# Reshaping a nanobody against the Ref nuclease

The target was the recombination enhancement function (Ref) nuclease, a DNase: MRSGWRLSDIMQSIINGNRKDRCYICGRYGSMQEHHMMHGTANRRNAEHYGLKVYLCPRCHHRVHCEPGGELDLELKKLAQAEFERKWGHKEWMKVFQKNYL

The binder began as this nanobody: QVQLVESGGGVVQPGRSLRLSCAASGSYPFLPYMGWYRQAPGKQRELVASISYDSSNTNYADSVKGRFTISRDNSKNTMYLQMNSLKPEDTAVYYCYALPGYYGGSVLDNPDAYWGQGTQVTVSS

Co-folded model of the target and the binder:
């Protein structure tokens, strides 16, 4: 447990308009799966910490995972970086995730 | 900030076609929902069409169903409205919009919505 973190620093999601009942990609209602926008052991943990998550229906979630580095996957990573940088800046993004998608 | 720029408007005779484009640019690269509103002289803006990121979920106003087709090309960050069989009542300023995500209620009431400057479509003989 990081001693400097407060409960308010652990976010559900910082992505605007992210809803538990609608797919972020196709807009359909239903049961959604939580998608961490950054992948890898450390990246996934940091995505959880910084709220870099969206809700996707099973079909769209499968599409993103079936094509790592594909169009959908890359667009979600760009969005994650853009929203992160609005809050914490580019230098912090590079410190945490070590790769520039923008 | 996202900037939306419409193009393709003009003056055409009834029964003809126009294709509107809306190009998105800026520091916010992902726009899951886009669409078109229009505003005729003396009227409020009304929804014309909307489209999801993957184009699998489209919606049309009853007055344009069967005549207008919305589409998008995410590789160009551009949305299109193909307007066939144009009628004088389609005369309006057409505005593209984009949303960063889902919100309840009307797009017109959403402070996070991005809007273009509008493009004039005039259908007259």
């Amino acid at each position: 447990m990081r001693s400097g973190w407060r409960l308010s620093d652990i976010m559900q999601s910082i992505i605007n308009g992210n809803r538990k009942d609608r797919c972020y990609i196709c807009g359909r209602y239903g049961s959604m799966q939580e998608h961490h926008m950054m992948h890898g052991t450390a990246n996934r943990r940091n995505a959880e910490h910084y709220g870099l998550k969206v809700y996707l229906c099973p079909r769209c979630h499968h599409r993103v995972h079936c094509e790592p580095g594909g169009e959908l996957d890359l667009e979600l990573k760009k969005l994650a970086q853009a929203e992160f940088e609005r809050k914490w800046g580019h230098k912090e993004w590079m410190k945490v995730f070590q790769k520039n998608y923008l | 900030q996202v900037q939306l720029v419409e193009s393709g408007g003009g003056v055409v005779q009834p029964g003809r076609s126009l294709r509107l484009s809306c190009a998105a640019s800026g520091s916010y690269p992902f726009l899951p929902y886009m669409g078109w509103y229009r505003q005729a002289p003396g009227k409020q803006r009304e929804l014309v069409a909307s489209i999801s990121y993957d184009s699998s979920n489209t919606n049309y106003a009853d007055s344009v169903k069967g005549r207008f087709t919305i589409s998008r090309d995410n590789s160009k960050n551009t949305m299109y409205l193909q307007m066939n069989s144009l009628k004088p009542e389609d005369t309006a300023v057409y505005y593209c919009y984009a949303l960063p995500g889902y919100y309840g209620g009307s797009v017109l009431d959403n402070p996070d919505a991005y809007w273009g400057q509008g493009t004039q479509v005039t259908v007259s003989s």

Residues are numbered sequentially along each chain, not by an antibody scheme. Every structure and binding outcome here came from computation, not experiment.

The site centred on a target loop carrying Tyr24, Ile25 and Cys26, flanked by arginines and a helix bearing Leu72, Glu75 and Leu79. The nanobody's CDR1 spanned loop and helix, CDR2 lay against Ile25 and Cys26, and CDR3 reached towards Gly17. Each mutant was compared with the parent sequence, the best design up to that point.

## S52F/D54T

This pair was predicted to impair binding. In the parent sequence, the binder's Ser52 sat against target Cys26, and its Asp54 formed a salt bridge with Arg63. The mutant could not be placed reliably, so crowding and a lost charge were only possible explanations.

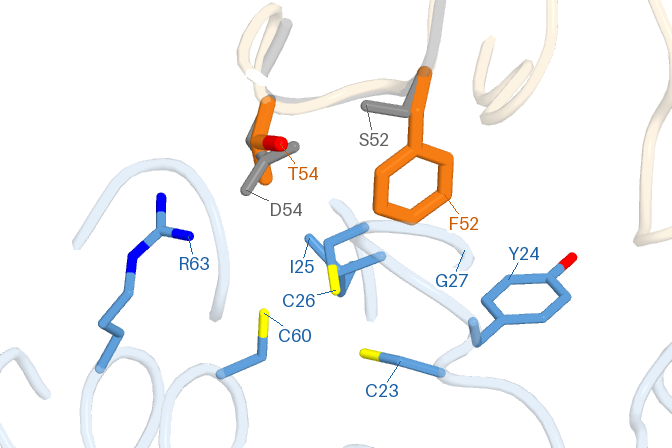
S52F/D54T overlaid on the parent's pose near Ile25, Cys26 and Arg63, with old side chains gray, new ones orange and target residues blue. Each close-up shows one of several predicted models, with close polar atoms joined by dashes; the discussion ignores those that don't recur across predictions.

## F30M/S52N

The modelled interaction got weaker with F30M/S52N. The binder's Phe30 had covered target Tyr24, Ile25, Glu75 and Leu79. No dependable structure emerged to show whether losing that ring or enlarging Ser52 mattered more.

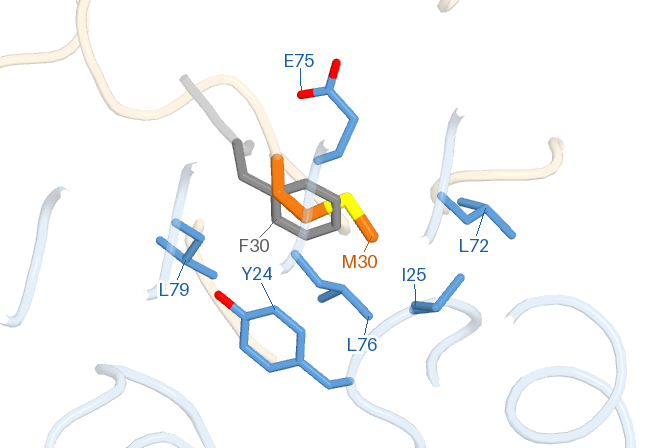
F30M among target Tyr24, Ile25, Glu75 and Leu79.

## Y33E/Y102L

These mutations were predicted to improve binding greatly, and the mutant became the parent sequence. The binder's Tyr33 had hydrogen-bonded to the target's Cys23 backbone and touched Gly27, whereas Glu33 only grazed Arg22. Leu102 kept the backbone hydrogen bond to target Gly17 and lay against Arg22 and Tyr24, while the binder's Tyr103 backbone gained a bond to Arg22. An acid may have suited this basic neighbourhood, but the contacts hardly explained so large a gain.

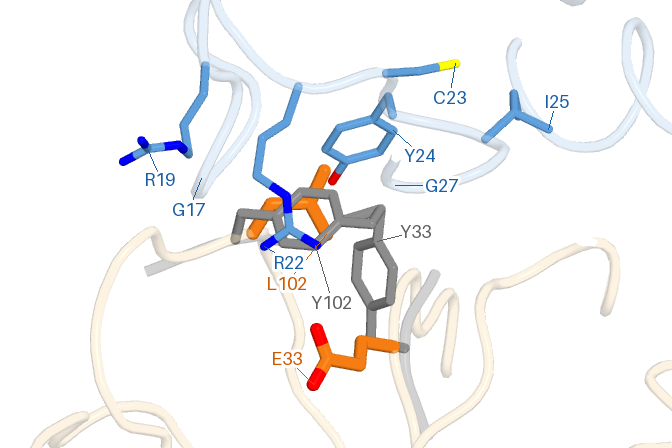
Y33E/Y102L near target Gly17, Arg22, Cys23 and Tyr24.

## S56D/P100D

Adding two aspartates left predicted binding about the same, and neither was kept. The binder's Asp56 formed salt bridges with target Arg28 and Arg59, and its Asp100 hydrogen-bonded to Asn16, while Tyr103 lost its bond to target Arg22. The cost of pulling water from the charges may have offset the new pairings.

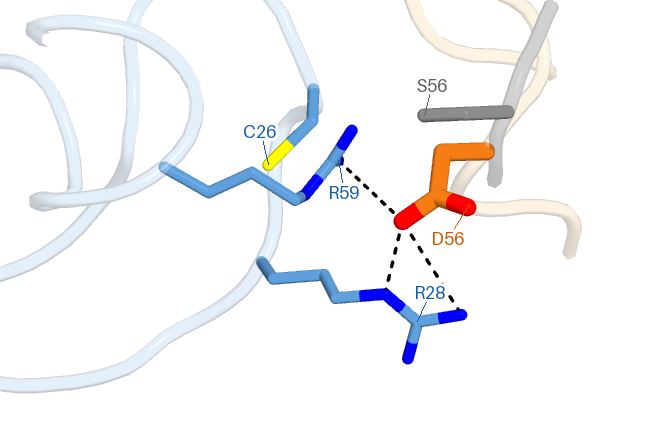
S56D beside target Cys26, Arg28 and Arg59.

## Y28T/L102Y

This mutant was predicted to be harmless but no better, so the parent sequence stood. The binder's Thr28 gave up tyrosine's contact with target Leu79, while the restored Tyr102 added contacts with Arg19 and Gly27. Either the effects cancelled or both were small.

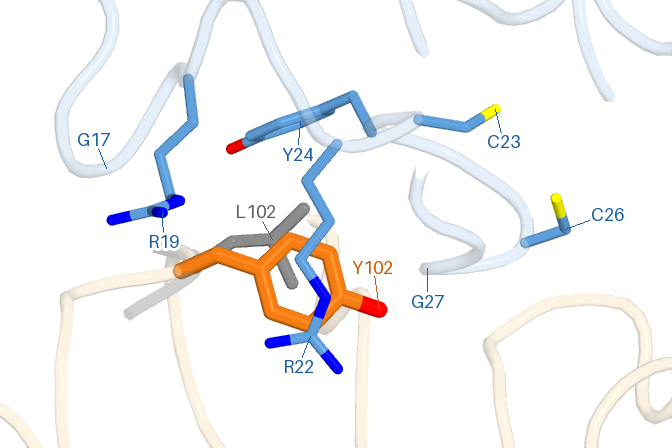
L102Y with target Gly17, Arg19, Arg22, Tyr24 and Gly27.

## Y28N/S52N

Two asparagines were predicted to be harmful. The binder's Asn28 touched target Leu79 and Ala82, and its Asn52 gained a hydrogen bond to the Cys26 backbone. Next door, however, Tyr53 lost its backbone bond to target Ile25, and Asp54 came away from Ile25 and Cys26. The longer side chain at 52 may have displaced its neighbours.

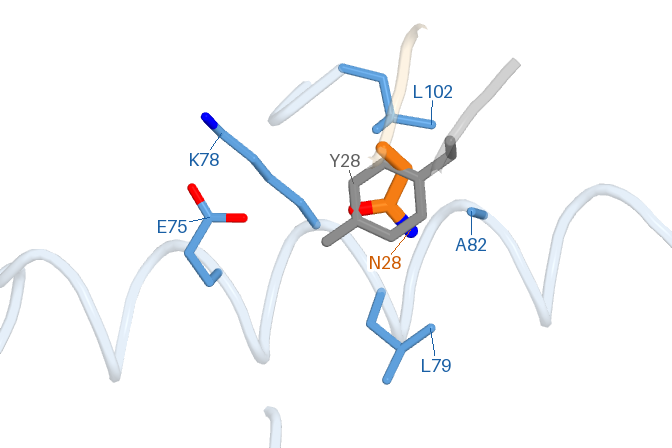
Y28N near target Glu75, Lys78, Leu79 and Ala82.

## G101F/L102G

Here the modelled interaction got much weaker. The binder's Gly101 had skimmed target Asn16, Gly17 and Tyr24, and its Leu102 had rested on Arg22 and Tyr24. No trustworthy pose was found. Moving the bulk one position along may have distorted CDR3 while removing useful packing.

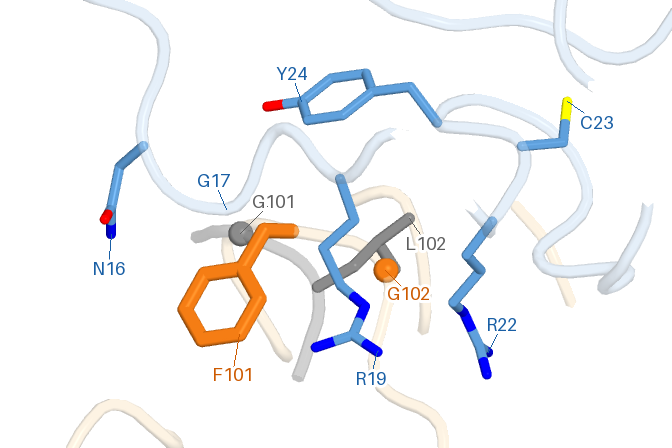
G101F/L102G near target Asn16, Gly17, Arg22 and Tyr24.

## Y53L/Y103K

Replacing these tyrosines was predicted to impair binding. The binder's Leu53 kept the backbone bond to target Ile25 but leaned on that residue instead of Leu72. Its Lys103 lost the bond to Arg22 and only brushed Arg19 and Arg22. Shorter reach at 53, or a positive charge beside arginines, could have been responsible.

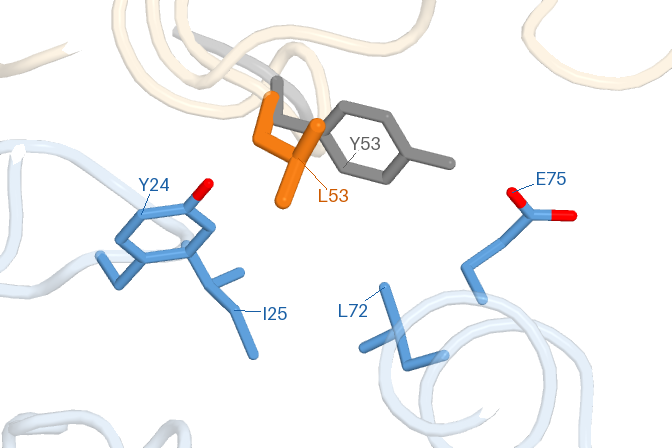
Y53L among target Tyr24, Ile25, Leu72 and Glu75.

## E33L/P100T

Predicted binding hardly moved with E33L/P100T, which was set aside. The binder's Thr100 added a hydrogen bond to target Asn16, and Leu33, like glutamate, scarcely reached Arg22. This suggested that charge at 33 was not essential.

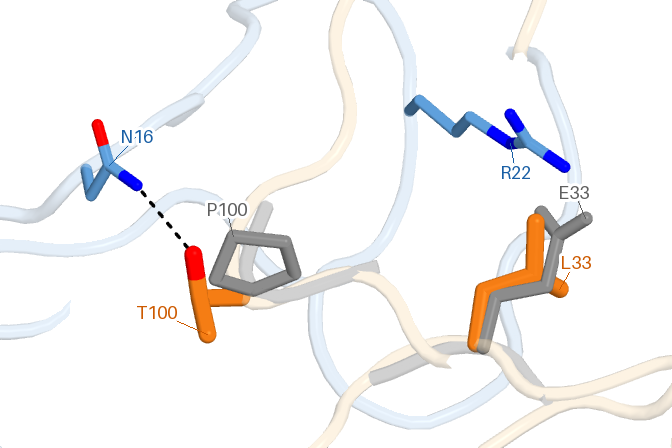
E33L/P100T beside target Asn16 and Arg22.

## S52D/D54V

This combination was predicted to be very harmful. It removed the binder's acidic partner for target Arg63 and put a charge where serine had fitted against Cys26. Either could have been costly, but the mutant's placement was too uncertain to tell.

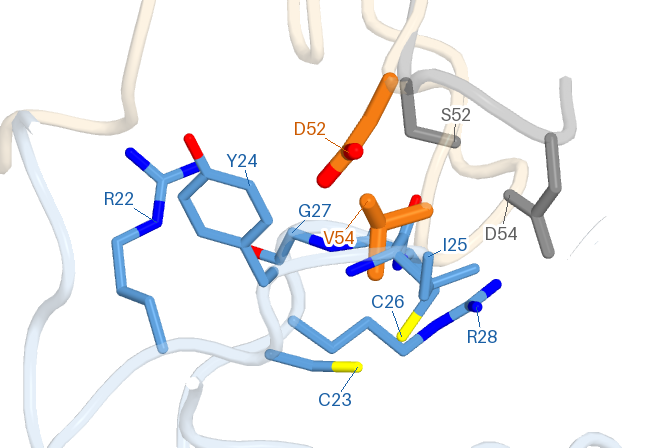
S52D/D54V overlaid on the parent's pose near target Ile25, Cys26 and Arg28.

## F30I/P100T

The modelled interaction was essentially unchanged, and the parent sequence stayed. The binder's Ile30 met the same target residues as phenylalanine: Tyr24, Glu75, Leu76 and Leu79. Thr100 preserved the backbone bond to Tyr24. Position 30 apparently did not require an aromatic ring.

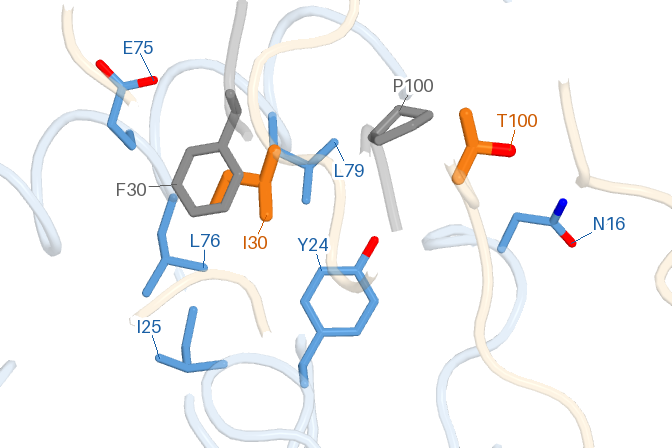
F30I/P100T with target Asn16, Tyr24, Glu75, Leu76 and Leu79.

## Y28I/Y53F

This pair was predicted to be helpful and was carried forward. The binder's Phe53 retained the Ile25 backbone bond and Leu72 contact, and also reached target Glu75. Ile28 made no lasting contact, while the binder's Leu102 picked up Arg19. Dropping the hydroxyl at 53 may have let the ring settle against the helix, though neither mutation was tested alone.

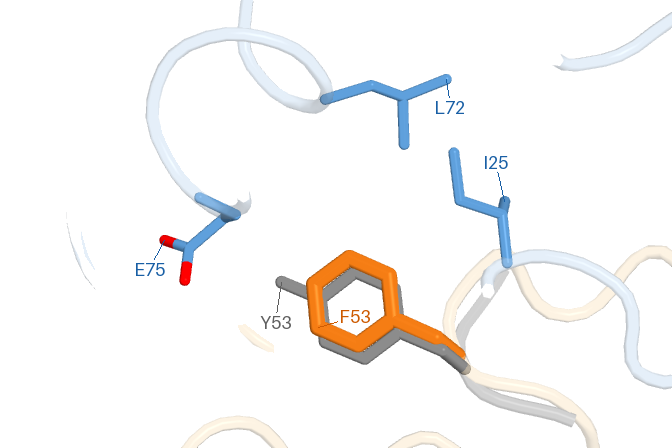
Y53F beside target Ile25, Leu72 and Glu75.

## F30V/Y103L

F30V/Y103L was predicted to impair binding severely. The binder's Phe30 had bridged target Tyr24 and the helix, and its Tyr103 backbone had bonded to Arg22. Valine may have been too short for that bridge, but there was no reliable structure to check.

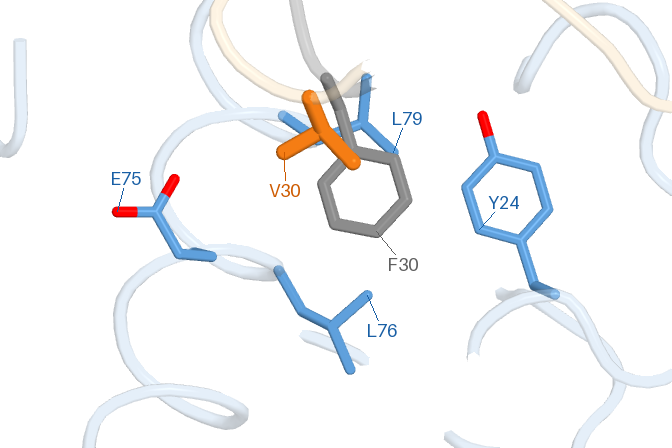
F30V among target Tyr24, Glu75, Leu76 and Leu79.

## P32T/L102Y

With these mutations the modelled interaction got stronger, giving a new parent sequence. The binder's Thr32 touched target Tyr24 as proline had. Tyr102 added Gly27 to the leucine's contacts, although Tyr103 lost its bond to target Arg22. Since L102Y had brought no net gain alongside Y28T, the threonine or the changed background may have contributed.

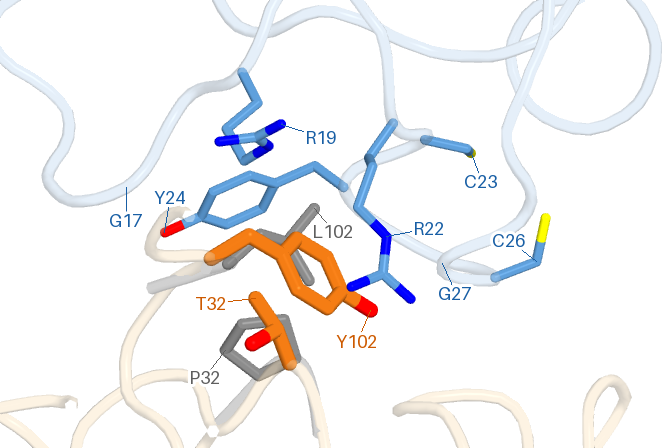
P32T/L102Y near target Arg19, Arg22, Tyr24 and Gly27.

## T32V/S52D

A much weaker modelled interaction followed from T32V/S52D. The binder's Thr32 and Ser52 had rested on target Tyr24 and Cys26 respectively, and the mutant had no convincing pose. Valine resembles threonine in size, so suspicion fell mainly on Asp52, without proof.

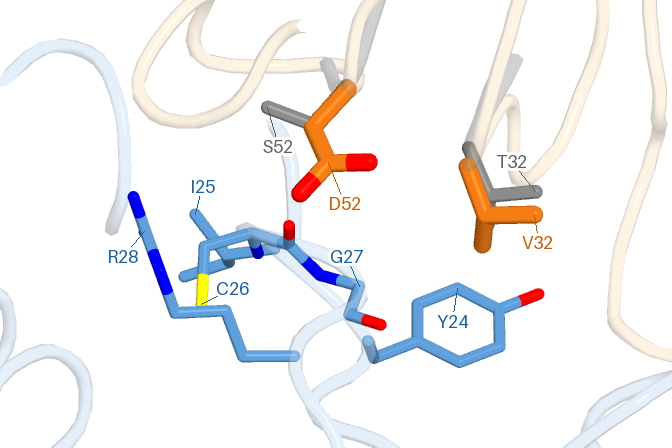
T32V/S52D overlaid on the parent's pose near target Tyr24, Cys26 and Arg28.

## F30M/F53Y

These mutations were predicted to be harmful. The binder's Met30 still touched target Tyr24, Leu76 and Leu79, and its Tyr53 kept Ile25 and Leu72, but both lost Glu75. Packing against that part of the helix may therefore have mattered.

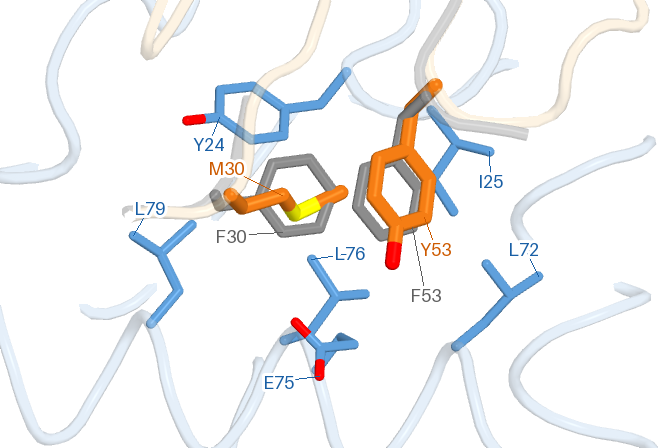
F30M/F53Y among target Tyr24, Ile25, Leu72, Glu75 and Leu79.

## Y28I/P32T/Y33E/Y53F

The best design overall carried these four mutations, with position 102 back at tyrosine, and was predicted to bind far better than the starting nanobody.

Its sequence was: QVQLVESGGGVVQPGRSLRLSCAASGSIPFLTEMGWYRQAPGKQRELVASISFDSSNTNYADSVKGRFTISRDNSKNTMYLQMNSLKPEDTAVYYCYALPGYYGGSVLDNPDAYWGQGTQVTVSS

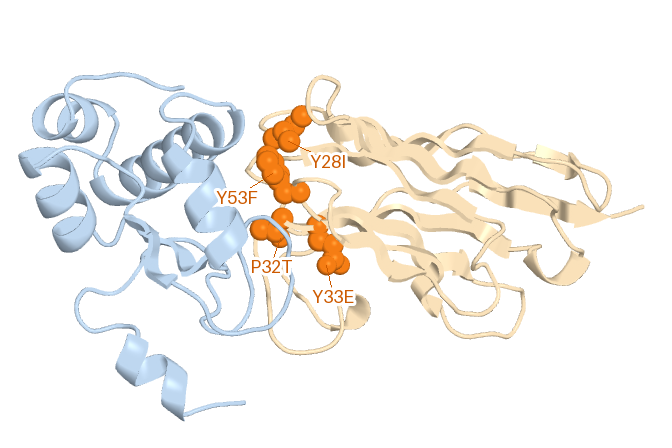
The whole final complex, with the target pale blue, the binder pale orange and side chains that differ from the start as orange spheres.

So what did this target want? In the confidently modelled final interface, the predictions favored hydrophobic side chains at binder positions 30 and 53, between the target's Tyr24–Ile25 stretch and its helix. Phenylalanine served at both, and isoleucine appeared tolerable at 30. They also favored a small Ser52 against Cys26, an acidic Asp54 facing Arg63, and tyrosine or leucine at 102 over Arg22 and Tyr24. Backbone hydrogen bonds tied positions 53 and 102 to target Ile25 and Gly17. The binder's Thr32 lay on Tyr24, and its Glu33 ended in a salt bridge with Arg22, although leucine had seemed acceptable there earlier.

Because mutations came in pairs, the warnings remained inferences. The predictions disfavored every mutant that enlarged Ser52 or replaced Asp54, along with those carrying valine or methionine at 30, Y53L/Y103K or G101F/L102G. Extra polar contacts from positions 56 and 100 brought no net predicted gain.